The starting design was a 79-residue minibinder against a DUF4157 domain-containing protein from Luteolibacter.

Target: MSLMVRLLPLVLPVASGWVAWHERRILRLGVPLSAGEIADAARMGVRHPEKIRLLKTDDITVLNGVWVRTAARWIPSVSPHTVGLSLRYGIYVRSRHWRDRRLIAHECVHTAQYERLGGIRAFLRAYFTECILSGYPGAPLEQEAIMRSSGLQPDQTDPFGWIEG

Starting binder: MIYDLNNKSHKELEYIYSVIFNKEKLLKNKEALEFVKKAIEIGDKNNIDKPFRRKTPGGLEMYIDKEVYLKLKKILFGE

Predicted starting complex, target first:
Amino acid sequence: MSLMVRLLPLVLPVASGWVAWHERRILRLGVPLSAGEIADAARMGVRHPEKIRLLKTDDITVLNGVWVRTAARWIPSVSPHTVGLSLRYGIYVRSRHWRDRRLIAHECVHTAQYERLGGIRAFLRAYFTECILSGYPGAPLEQEAIMRSSGLQPDQTDPFGWIEG
Amino acid sequence: MIYDLNNKSHKELEYIYSVIFNKEKLLKNKEALEFVKKAIEIGDKNNIDKPFRRKTPGGLEMYIDKEVYLKLKKILFGE
């Protein structure tokens, strides 16, 4: 158990590189948040919601690769039911849940955590450590994301405004 | 980092937070009110800088840090 936490410095450079690569991809190919989504992201604590991009993906193998090699059982893995993944300012979203308000707000809390903790490596160190020690969904960072986004309810002001055509 | 639609613990936490952070719903739910009162009592005894966990009805260890503790006090006691 504590051995896996001590080995984490060996995993972090690879995982951080993977996150950075996918963030760059999403920032290049993705779409910005709507005005309503920007307001939600700010409420979730994001300092720079204008930087966030969403990219539609259903490729489970892309979402599942980064942590399998070292601590698979206690670090969260992508399941068939995973519908979103935050990579600092890049957010992958499954097509079936595209622009789902609570999903996007949940992932925006993670973006705020990336900002608060000082970047990709710092966030991944904290997140993986918590998952190793507490399991998913016992990790405090994951419970924070659930907590902050749980107050959102579907409302009539989302998003009949803008649809990407 | 990950949103898993069918995770049972995720769904339970979403429900619990939706109730305990909404004063109207909290005051109408005796079990939620007792949960919050006990959490505040534990936080008072443990110094507010020391996070702790509370077991949910589904057996999950819900994490309560200083921020959550202070938010619960504000909701219940208005300050």

The binder's N-terminus lay along a target strand, making backbone hydrogen bonds from M1 to target S86 and from Y3 to target V83 and G84. Its first helix rested against the target helix bearing Q143, I146 and M147. Farther along, binder Y63 packed on target P140, and binder E67 formed a salt bridge with target R148. All structures and binding effects described here came from computation, not measurement.

## H10F and E14Q

In the binder's first helix, H10 and E14 both touched target I146, and E14 also formed a salt bridge with target R102. Mutating the pair was predicted to stabilize the complex, and this variant became the parent. F10 kept I146 and reached target H106, Y136 and P137, while Q14 kept I146 but lost the salt bridge. The phenyl ring plausibly suited this ring-rich patch, although neither mutation was tested alone.

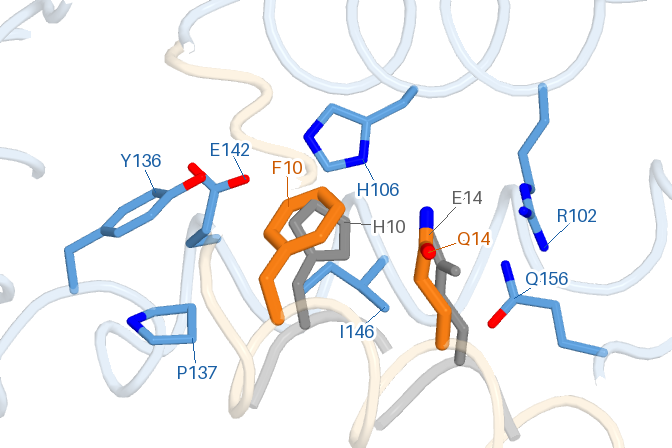
H10F and E14Q near target R102, H106, Y136, P137 and I146, with old side chains gray, new ones orange and target residues blue. In every panel, a dashed line is a polar contact in that particular model; the text follows the consensus of the predictions, so the two can differ.

## Q14D and F35N

Binder Q14 leaned on target I146, and F35, in the third helix, lay against target W162. The predicted result was a strongly destabilized complex with no reliable pose. Either shorter, polar replacement could have given up useful packing.

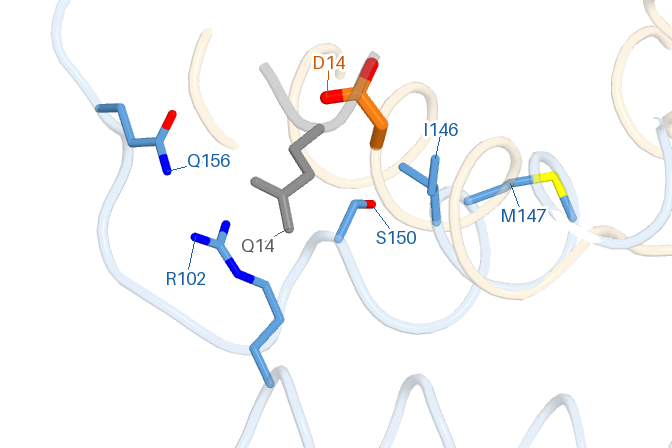
Q14D laid onto the parent's pose, near target R102, I146 and M147.

## N7S and I16F

The binder's loop residue N7 touched target Y136, and I16, in the first helix, touched target W162. Together these mutations were predicted to destabilize the complex severely. Neither new residue held a steady target contact. Serine may have been too short, or phenylalanine too bulky.

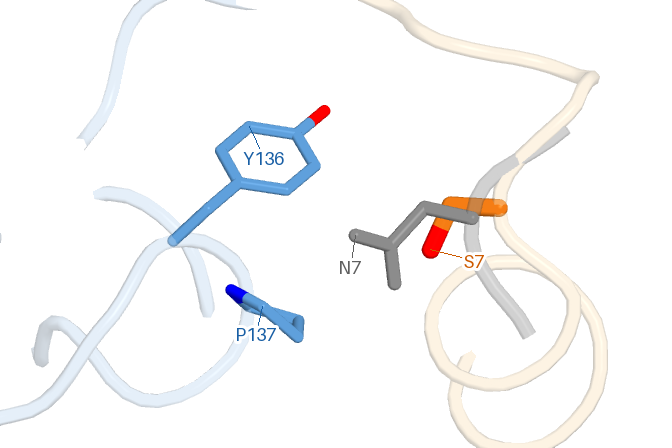
N7S beside target Y136 and P137.

## Y3H and L13F

Besides pairing with the target strand, binder Y3 packed against target V83, G84, L103 and H106. Binder L13 sat on target P137, Q143 and I146. A large destabilization was predicted. F13 retained leucine's partners, but H3 had no lasting contact, even through its backbone. Losing that anchor was a plausible cause, though F13 could have contributed.

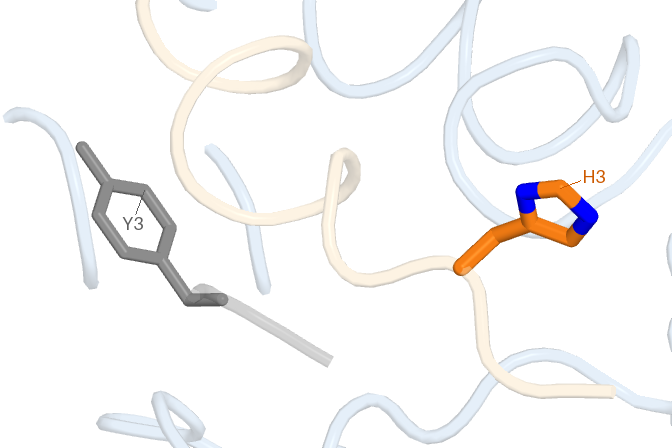
Y3H, with the old binder laid onto the new pose and no target residue close enough to draw.

## E61K

E61, in the binder's third strand, only grazed target Q143. Reversing its charge was predicted to destabilize the complex sharply, leaving no dependable pose. So faint a contact did not explain the result.

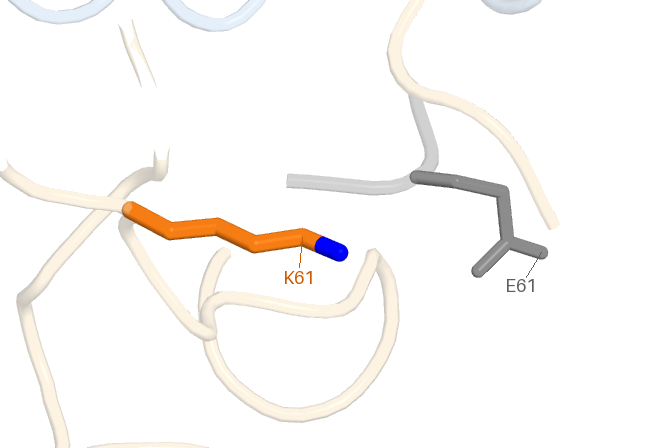
E61K laid onto the parent's pose, with no target residue close enough to draw.

## K11E

K11, in the binder's first helix, brushed target Q156. With glutamate there, the complex was predicted to be far less stable, and its arrangement was uncertain. The contacts offered no clear reason.

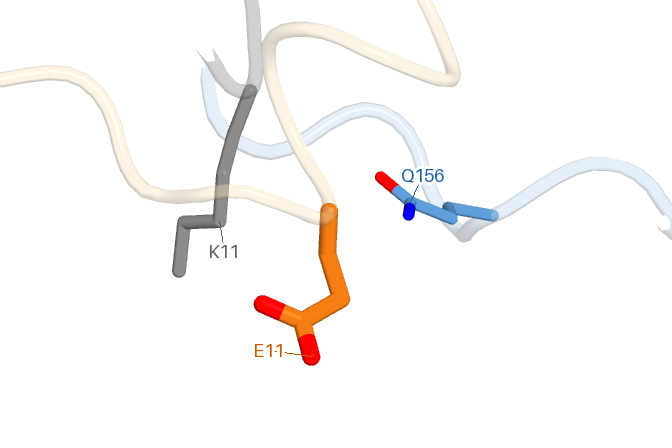
K11E laid onto the parent's pose, near target Q156.

## L13M and I16R

Along the same binder helix, L13 met target P137, Q143 and I146, while I16 met target W162. This pair was predicted to destabilize the complex greatly, and no convincing pose emerged. Flexible methionine or charged arginine may have fitted less well than the compact, branched originals.

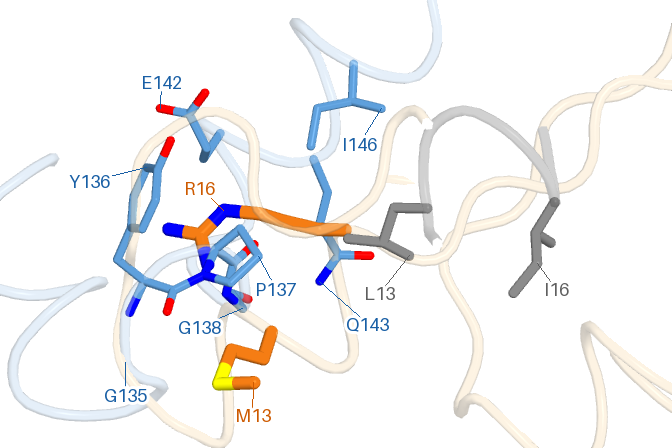
L13M and I16R laid onto the parent's pose, near target P137, Q143 and I146.

## N29D

From a binder loop, N29 hydrogen-bonded to the backbone of target W162. The variant was predicted to be much less stable as a complex and had no trustworthy pose. Aspartate lacks asparagine's side-chain hydrogen bond donor, and its charge may also have been unwelcome near target E164.

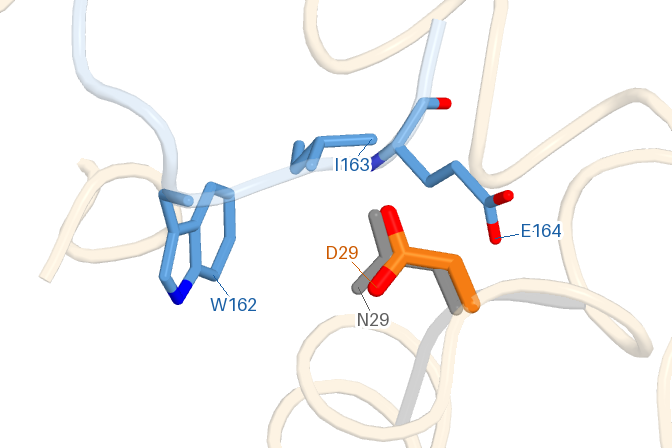
N29D laid onto the parent's pose, near target W162, I163 and E164.

## Y63G

Y63, in the binder's third strand, packed on target P140 and made a backbone hydrogen bond to target Q143. Glycine was predicted to destabilize the complex badly, with no settled pose. Removing the side chain probably both uncovered P140 and loosened the strand.

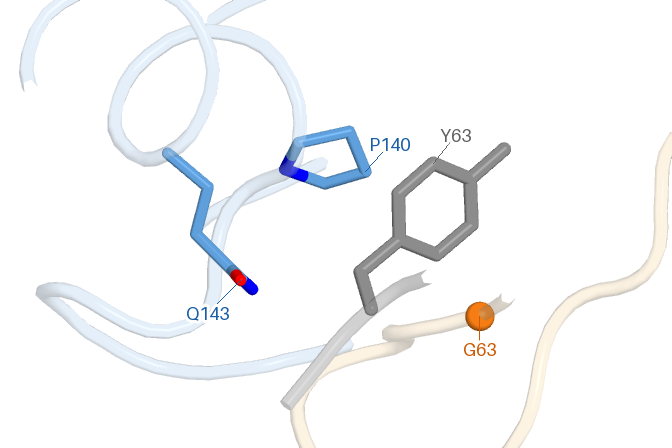
Y63G laid onto the parent's pose, beside target P140 and Q143.

## A32S

A32, in the binder's third helix, made only glancing contact with target W162. Adding a hydroxyl was predicted to cause a major loss of complex stability, and the pose became unreliable. The contact alone did not account for this, though serine is more polar and less helix-friendly than alanine.

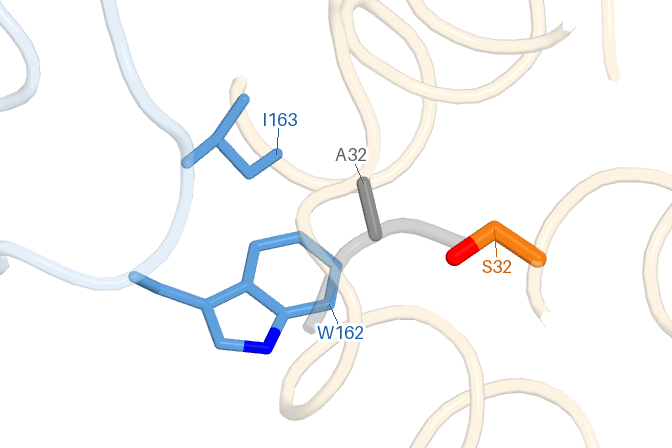
A32S laid onto the parent's pose, near target W162 and I163.

## S18D

S18, in the binder's first helix, scarcely reached target S150. Aspartate was predicted to stabilize the complex and was carried into the new parent. D18 formed a salt bridge with target R102, hydrogen-bonded to the backbone of target G151 and touched target P154. It probably helped by giving R102 the acidic partner it had lost with E14Q, now one helical turn along.

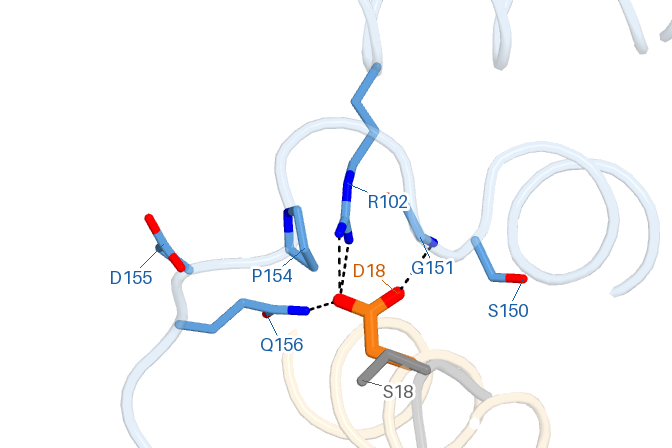
S18D among target R102, S150, G151 and P154.

## L5E and Y63I

Binder L5, in the loop after the first strand, rested on target V83. Binder Y63 covered target P140 and bonded through its backbone to target Q143. The two mutations were predicted to stabilize the complex, and both entered the parent.

E5 kept V83 while adding a salt bridge with target R96 and a hydrogen bond to target H97. I63 preserved tyrosine's contacts and also packed on Q143. Either could have driven the gain. Set beside Y63G, this suggested that position 63 needed nonpolar bulk but not necessarily a ring.

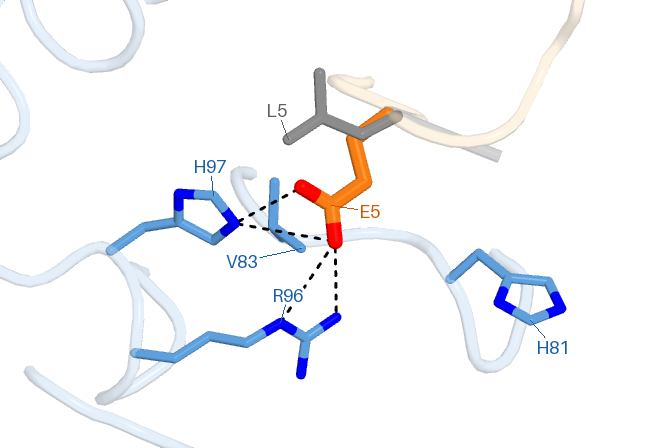
L5E near target H81, V83, R96 and H97.

## L13F

In this parent, binder L13 lay against target Q143 and I146. Phenylalanine on its own was predicted to destabilize the complex heavily. The pose shifted, with F13 touching target P137 and I146 but not Q143, and binder I2, Y15 and I16 all lost contacts. The ring was probably too large for the site, and may also have hurt the earlier variant with Y3H.

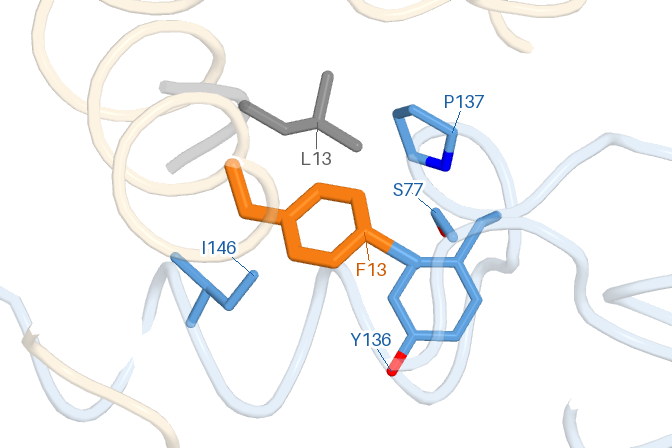
L13F near target Y136, P137 and I146, with the old binder laid onto the new pose.

## Y15R

Y15, in the binder's first helix, packed against target D158. Arginine was predicted to leave the complex about as stable as before, so the parent was kept. R15 made no persistent contact despite the nearby acid, suggesting that this position contributed little.

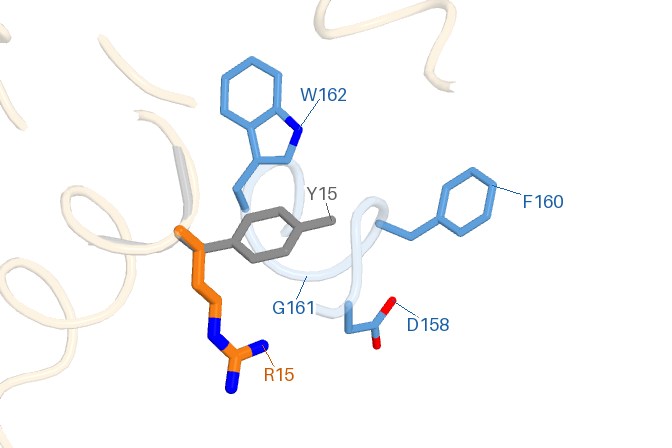
Y15R near target D158, F160 and W162.

## D4N

D4, in the binder's first strand, packed on target Y136 and hydrogen-bonded to it through the backbone. Removing the charge made essentially no difference to predicted stability, and the parent stayed. N4 kept both interactions, which apparently did not depend on charge, although binder I2 lost a hydrogen bond to target Y127 and binder A32 lost touch with target W162.

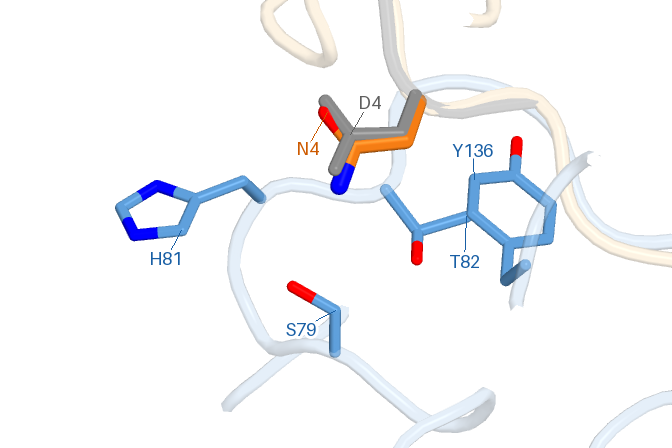
D4N near target H81, T82 and Y136.

## What the target wants

The best design carried L5E, H10F, E14Q, S18D and Y63I. It was predicted to form a far more stable complex than the start, with a confidently modelled interface.

Final binder: MIYDENNKSFKELQYIYDVIFNKEKLLKNKEALEFVKKAIEIGDKNNIDKPFRRKTPGGLEMIIDKEVYLKLKKILFGE

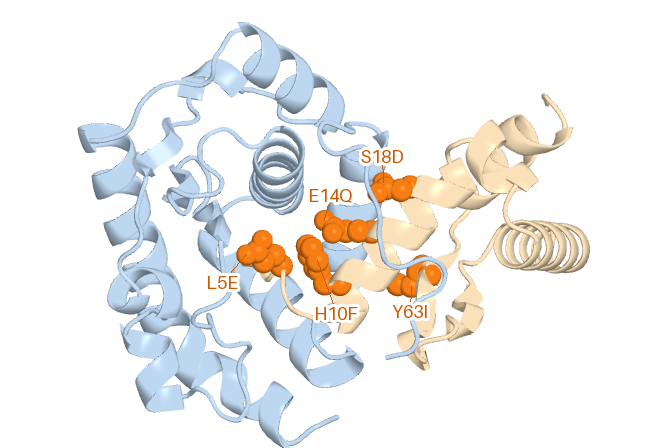
The final complex, with the target pale blue, the binder pale orange and side chains that differ from the start as orange spheres.

The predictions favored a binder whose N-terminus paired with target V83 to S86, with M1 against target L85, F123, L124 and Y127, and Y3 against target L103 and H106. On the first helix, they favored phenylalanine at 10 for target H106, Y136 and I146, leucine at 13 for target Q143 and I146, and the retained Y17 and F21 over target M147. Binder position 63 suited a substantial nonpolar side chain over target P140, while binder I16, A32 and F35 gave target W162 nonpolar company.

Acids suited positions facing target arginines: binder D18 with R102, E5 with R96 and the original E67 with R148. Of these, only D18 was tested alone. Binder positions 4 and 15 tolerated the changes tried.

The predictions argued against phenylalanine at binder position 13, glycine at 63, aspartate at 29 and, less conclusively, histidine at 3 or replacements for I16 and F35. They also disfavored K11E, E61K and A32S, so a residue that hardly touched the target was not necessarily free to change.